The target is a rhodanese domain-containing protein from Eggerthellales, possibly a single domain of it.

Target sequence: MAAQIVDAQFVRSHIGKLPIIDVRPAELYDEGHIPTAINVCVADFDRYGAEEADEFSKECRRHAFTEECPIIVYCQVGRHAKQACDLLEAEGYQHLYLYLGSFDDWASDPENPIEK

Starting nanobody, numbered sequentially along the chain: DVQLVESGGGLVNPGGSLRLSCAASGRTDDIWLMGWFRQAPGKEREFVVAINRFGGTNDAVSLEGRFTISRDNAKNTVYLQINSLRPEDTAVYYCASLTLYRKGVVLEDGSYDYWGQGTLVTVSS

Here is the predicted structure of the unmutated complex.
């Protein structure tokens, strides 16, 4: 099932209610992320295909995320988040929410909370 | 705060089955994950199985499906069904819960916020 595109308001209303995956490098995550987000980074979205999808899905399961979970996915600007959703969809995840605006959009509004 | 109370432990014969219960009380609406761990005499505590808020499960590969977790949301209770019991399954079984999304590995006991007192399962040899 294709990922549903969502905006910052959707994400804000679902903090603490839905899993949120931040696919940015750990350094950016550590500087600030959406509250409750878990950092799950793909080493190189551009260099690996189906095997990278498998490793990404395994890492998600290490955090207890499963195919049944509704999951919000974001990155810095949206491109890697879309790629991550495509990888998870290929692995059977059925309820993905793509926050396409991602962290740049989130951080642009000073009322949005940021966790370190 | 979450309180967890295990029950159902006891002495069983090899090849038998046992069902353990873990009743959760307190702030249970925020529980993301509930799981079972066990600790055999002289061994480290090890992960058995867990169930997330949405019903998805993760189990230890080494246990080959003999251990099944289920949940009754109306009772805020998870169950551990243990089948084909062997003497090496003798252990204290602990229920644990995690109420926050955070960095952590489901297999590691350090990721869980709250723990029960444990219930002893003894399989006669």
């Amino acid at each position: 099932m294709a990922a549903q595109i969502v905006d910052a308001q959707f994400v804000r209303s679902h903090i603490g209610k839905l899993p949120i995956i931040d696919v940015r490098p750990a350094e950016l995550y550590d500087e600030g992320h959406i509250p409750t987000a878990i950092n799950v980074c793909v080493a190189d979205f551009d260099r690996y295909g189906a095997e990278e999808a498998d490793e990404f899905s395994k890492e998600c399961r290490r955090h207890a995320f499963t195919e049944e979970c509704p999951i919000i996915v974001y990155c810095q600007v949206g491109r890697h988040a879309k790629q991550a959703c495509d990888l998870l969809e290929a692995e059977g995840y059925q309820h993905l929410y793509l926050y396409l605006g991602s962290f740049d959009d989130w951080a642009s509004d000073p009322e949005n909370p940021i966790e370190k | 705060d979450v309180q967890l109370v295990e029950s159902g432990g006891g002495l069983v014969n090899p090849g038998g089955s046992l069902r353990l219960s873990c009743a959760a009380s307190g702030r249970t609406d925020d529980i993301w994950l509930m799981g079972w761990f066990r600790q055999a005499p002289g061994k480290e505590r090890e992960f058995v199985v867990a169930i997330n808020r949405f019903g998805g499960t993760n189990d230890a590969v080494s246990l080959e499906g003999r251990f099944t977790i289920s949940r009754d949301n109306a009772k805020n209770t998870v169950y551990l069904q243990i089948n084909s019991l062997r003497p090496e399954d003798t252990a204290v079984y602990y229920c644990a819960s995690l109420t926050l999304y955070r960095k952590g590995v489901v297999l590691e006991d350090g990721s869980y916020d709250y723990w029960g007192q444990g219930t002893l399962v003894t399989v006669s040899s």

All structures and binding changes here come from computer predictions, not from measurements.

What does G104H in the nanobody's CDR3 do to the starting design?

It is predicted to diminish binding greatly, so the starting design remains the reference. G104 hydrogen-bonds through its backbone to target H63, while the variant cannot be placed reliably on the target. A bulky ring may not fit this part of the loop.

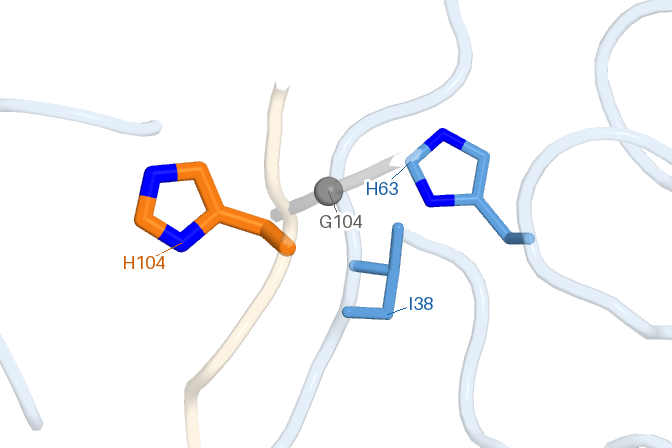
G104H is overlaid on the earlier pose near target I38 and H63, with the old side chain gray, the new one orange and target residues blue. Each close-up shows one of several predicted models, with close polar atoms joined by dashes; the text counts only contacts that most of the models share.

How do F54Y in CDR2 and V105I and E108D in CDR3 fare together?

Predicted binding is improved, and this variant becomes the reference. Y54 lies against target E68, C69 and P70, as the phenylalanine did. I105 grazes target H63 as well as R62, and neither acid at binder position 108 makes a lasting contact. These small differences do not reveal which mutation helps.

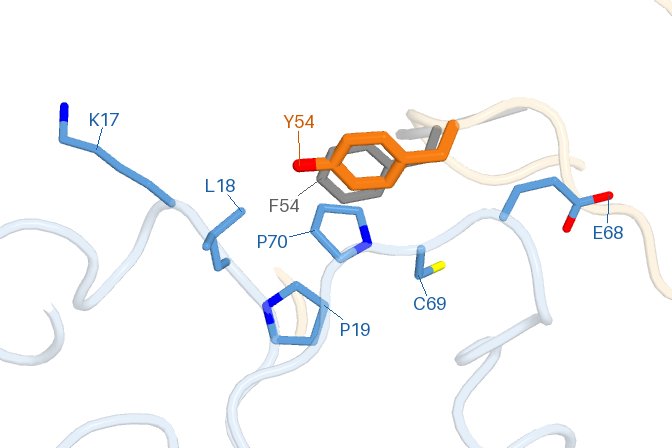
F54Y is shown with target P19, E68, C69 and P70.

What follows from R102G in CDR3?

The mutation is computed to be highly favorable and is carried forward. The arginine only brushed target I38, whereas the glycine backbone hydrogen-bonds to target H63. Binder Y101 gains packing and a hydrogen bond with target K17, and binder Y54 reaches target P19. Removing a long, little-used side chain plausibly lets the loop settle closer.

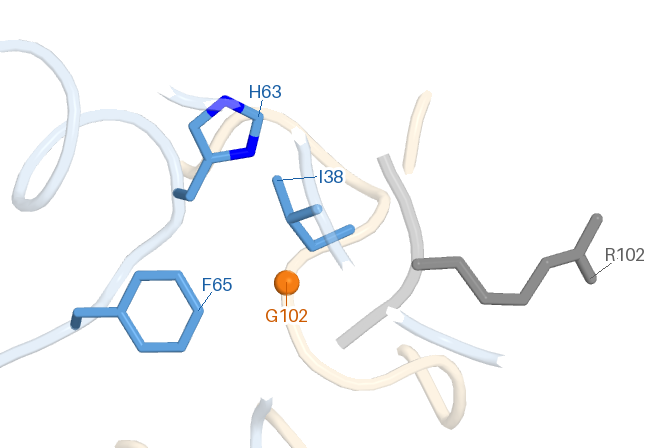
R102G is shown near target I38, H63 and F65, with the old binder overlaid on the new pose.

What happens with L33E in CDR1 and N52F in CDR2?

Predicted binding is sharply reduced, and the reference stands. Binder L33 rests on target A64, while binder N52 hydrogen-bonds to that residue's backbone and to target T66. The variant has no dependable pose. Putting charge on a nonpolar contact or removing the hydrogen-bonding amide could each be responsible.

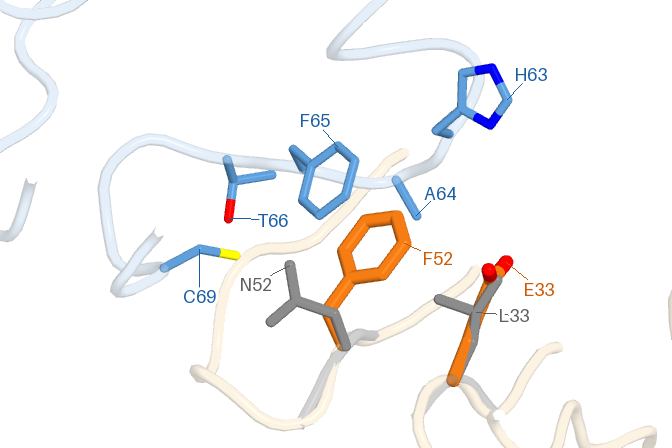
N52F and L33E are overlaid on the earlier pose beside target A64, T66 and C69.

What is the effect of G104N?

This step is computed to be unfavorable and is not kept. In the reference, G104 only skims target R62 and H63. The asparagine hydrogen-bonds to H63, but binder G102 loses its own bond to that residue. Binder Y101 and K103 also stop packing against target K17 and T36, respectively. As with histidine, adding a side chain here seems to disturb the loop.

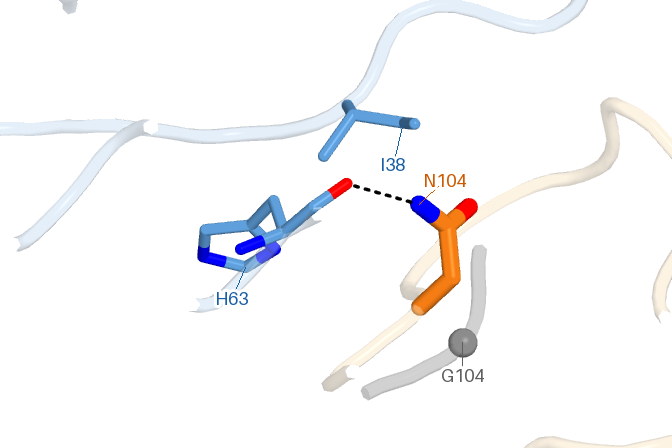
G104N is shown beside target I38 and H63.

How does the combination of T57F, Y101F and G104E perform?

It is predicted to diminish binding severely and is discarded. In the reference, the backbone of binder T57 bonds to target R61, and binder Y101 contacts target G16, K17 and P19, with a hydrogen bond to the K17 backbone. No credible pose emerges for the variant. Losing the lightly touching G104 is a suspect, given the earlier steps, but the other mutations may contribute.

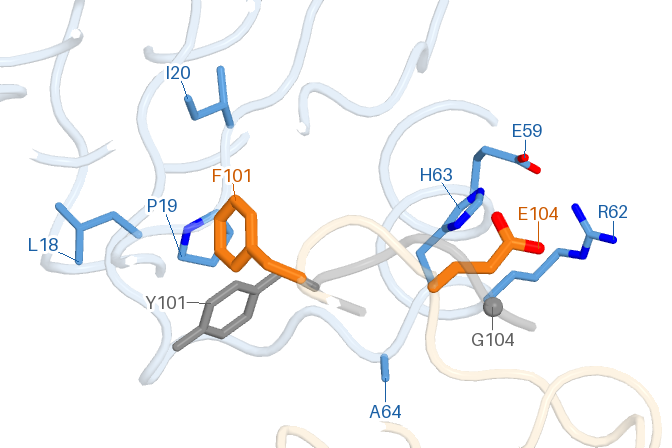
Y101F and G104E are overlaid on the earlier pose near target P19, R62 and H63.

What comes of pairing N58L in CDR2 with G102N?

The pair is predicted to boost binding and forms the new reference. Binder position 58 trades a hydrogen bond to target R61 for packing across R61, A64 and T66, whose nonpolar parts should suit leucine. Binder N102 has no persistent contact, so the glycine's bond to target H63 is gone.

Other contacts shift too. Binder W32 bonds to the backbone of target H63, binder R53 bonds to that of target K17, and binder L100 meets target G16. Meanwhile, binder Y101 releases target K17 and binder Y54 leaves target P19. Neither mutation can be credited alone.

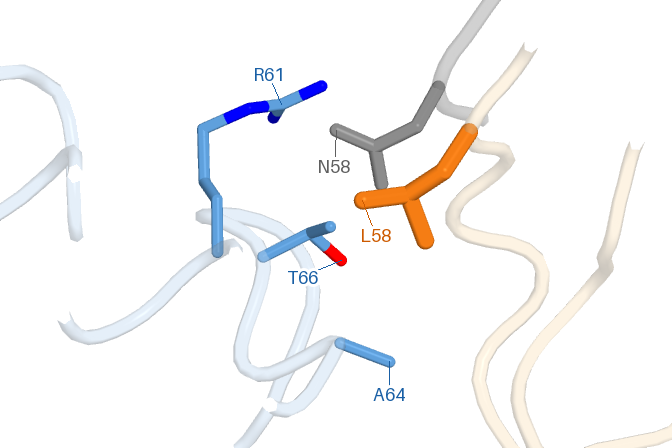
N58L is shown with target R61, A64 and T66.

What do L100R and V106S do in CDR3?

Predicted binding drops steeply, so neither is retained. Binder L100 nestles among target G16, K17, L18, P19 and F65. Binder V106 covers target R62, H63 and A64 and shares a backbone hydrogen bond with R62. The variant's placement is uncertain, perhaps because both nonpolar anchors become polar.

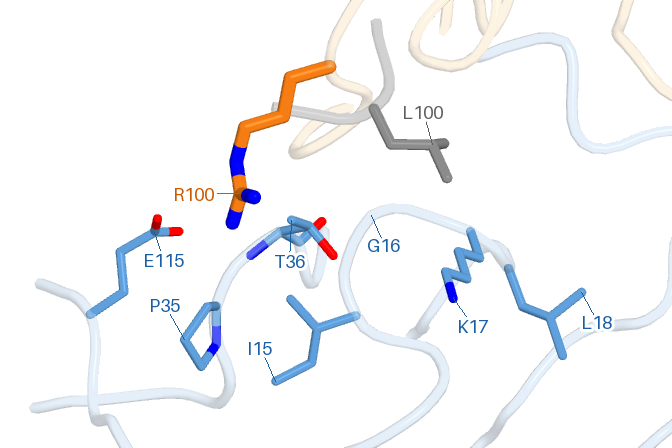
L100R is overlaid on the earlier pose near target G16, K17 and L18.

How do Y54R, G56S and Y101L affect the design?

They are computed to be very unfavorable, and the reference holds. Binder Y54 lies along target E68, C69 and P70, binder G56 grazes target T66 and E68, and binder Y101 now rests on target I15, G16 and T36. The variant yields no trustworthy pose. Losing the flat aromatic surfaces may matter, as may crowding at the glycine.

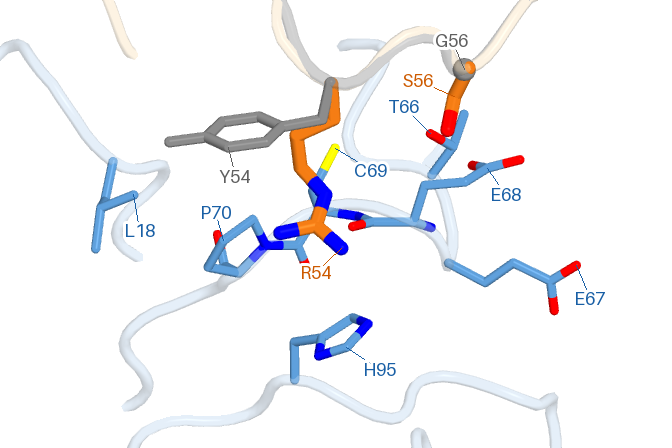
Y54R and G56S are overlaid on the earlier pose beside target T66, E68, C69 and P70.

What results from W32Y in CDR1 together with K103A and V106I?

Predicted binding is greatly reduced, and the set is dropped. Binder W32 spans target P19, A64, F65 and C69 and bonds to the H63 backbone. Binder K103 hydrogen-bonds to target Y29 and H33, packs against T36 and I38, and forms a salt bridge with E115. Alanine cannot supply those polar bonds, and the other mutations reshape the W32 and V106 anchors. Without a reliable pose, their shares of the loss are unclear.

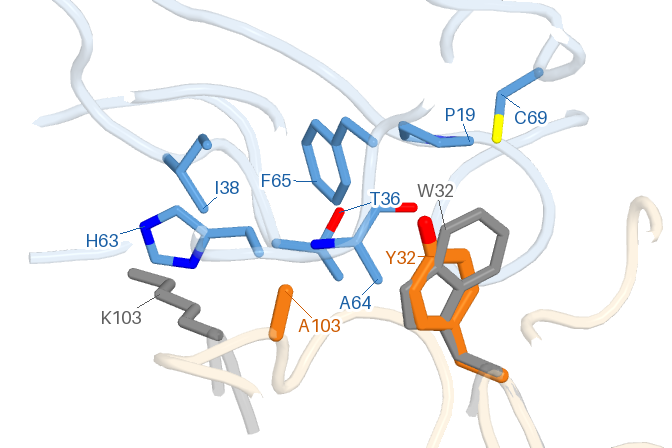
K103A and W32Y are overlaid on the earlier pose near target P19, T36, I38 and F65.

What does L58G do on its own?

A large loss of binding is predicted, so leucine stays. Glycine has no side chain to cover target R61, A64 and T66, and the variant finds no convincing pose. This suggests that the leucine's packing matters, although added backbone flexibility could also hurt.

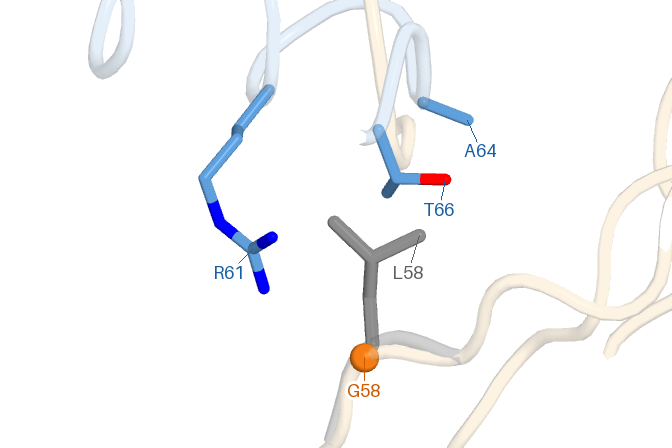
L58G is overlaid on the earlier pose beside target R61, A64 and T66.

What is the outcome of K103N?

It is predicted to diminish binding and is not adopted. The lysine's bonds to target Y29, H33 and E115 give way to faint contacts with Y29, I38 and H63. Binder W32 also loses its bond to target H63, and binder L100 slips off target G16 and K17. This site appears to need lysine's reach and positive charge.

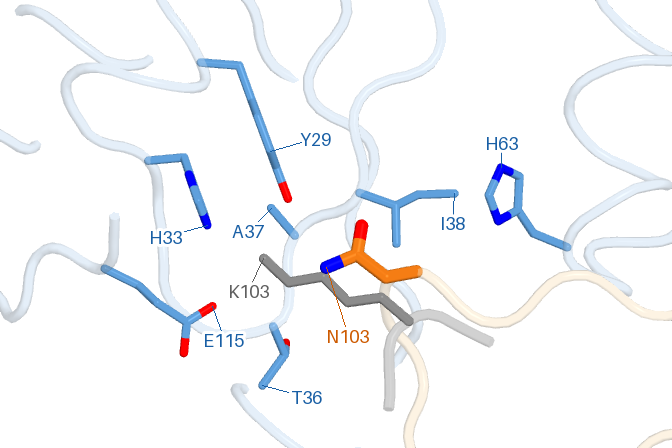
K103N is shown with target Y29, H33, I38 and E115.

How do L58Y, L100F and I105R work together?

The step is computed to be strongly unfavorable, leaving the reference in place. Binder Y58 keeps only target R61 of the leucine's partners. Binder F100 touches target G16 and T36 but abandons K17, L18, P19 and F65. Binder R105 leaves target H63 for a salt bridge with E59, yet sits against the positive R62. Binder R53, Y101 and V106 lose contacts too. Poorly fitting rings and charge repulsion are both plausible causes.

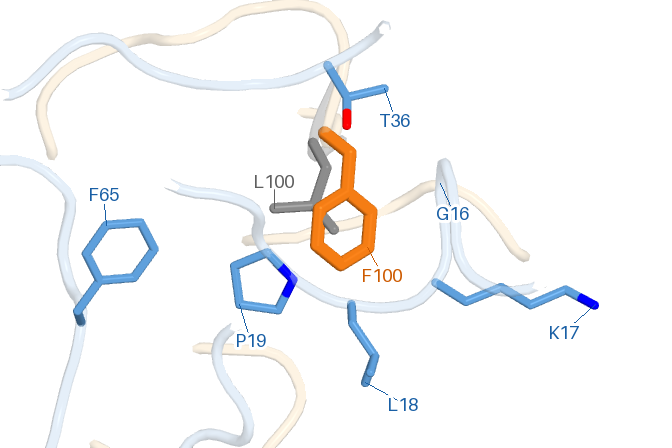
L100F is shown with target G16, L18, P19, T36 and F65.

What happens when N52M, L58W and Y101I are combined?

Predicted binding is reduced, and the mutations are set aside. Binder W58 preserves the leucine's packing and bonds to the target R61 backbone, and binder T57 also bonds to R61. However, binder M52 touches target C69 in place of the hydrogen bonds to A64 and T66, and binder I101 merely brushes target T36. Binder W32 shifts its bond from target H63 to A64 and leaves F65, while binder R53 releases target K17. The losses apparently outweigh the gains.

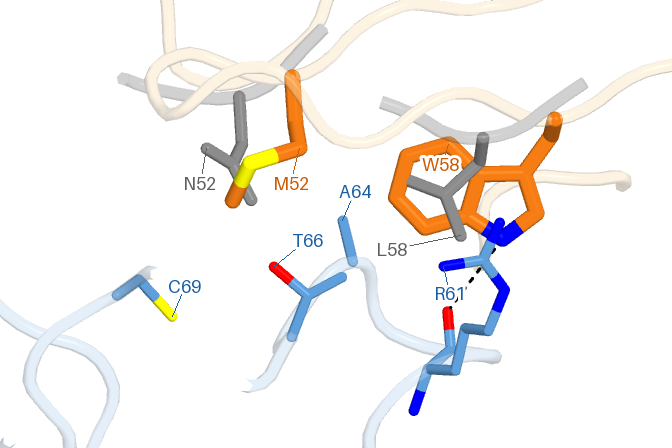
L58W and N52M are shown with target R61, A64, T66 and C69.

What does I105E change?

Predicted binding is essentially unchanged, and the reference keeps isoleucine. Both side chains lie against target H63, suggesting that this contact does not require a hydrophobic residue.

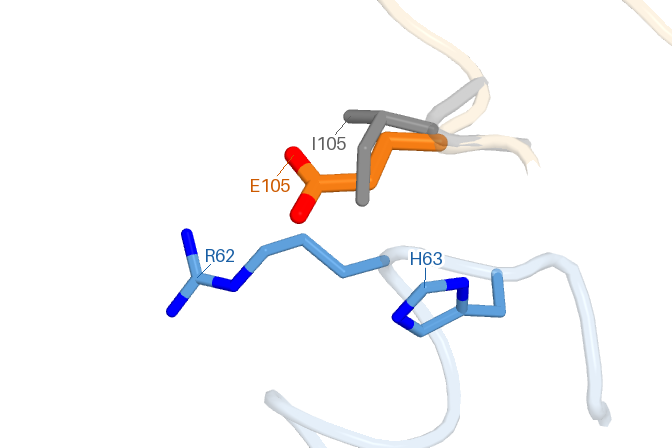
I105E is shown beside target R62 and H63.

The best design overall carries F54Y, N58L, R102N (by way of glycine), V105I and E108D. It has a confidently modelled interface and is predicted to bind far better than the starting nanobody.

Final sequence: DVQLVESGGGLVNPGGSLRLSCAASGRTDDIWLMGWFRQAPGKEREFVVAINRYGGTLDAVSLEGRFTISRDNAKNTVYLQINSLRPEDTAVYYCASLTLYNKGIVLDDGSYDYWGQGTLVTVSS

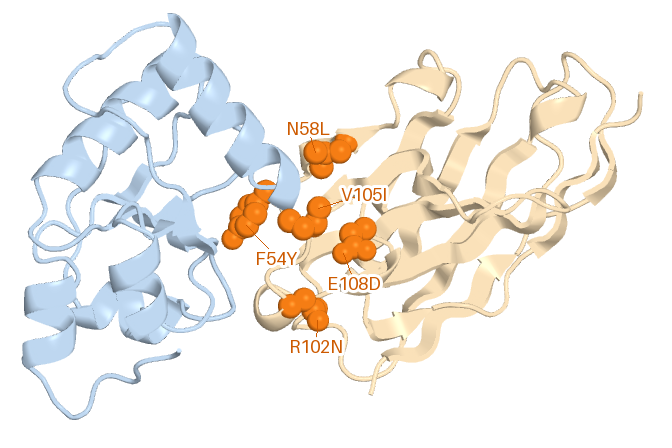
The final complex shows the target in pale blue, the binder in pale orange and the side chains that differ from the start as orange spheres.

For this target, the predictions favor nonpolar coverage of the surface around its P19, A64 and F65, supplied by binder W32, L33, L58, L100 and V106. At the edges, they favor aromatic rings at binder position 54, against target E68 to P70, and position 101, against target I15, G16 and T36. Polar anchoring comes from binder N52 bonding to target A64 and T66, R53 bonding to the target K17 backbone, and the long, positive K103 reaching target Y29, H33 and E115.

The predictions also favor glycine at binder position 104 and a small residue at 102, while 105 accepts isoleucine or glutamate. The clearest things to avoid are adding a side chain at 104, removing the one at 58 and shortening K103 to asparagine. Polar replacements for the nonpolar anchors and the loss of N52 or either edge ring also look risky, though that evidence comes only from combined mutations.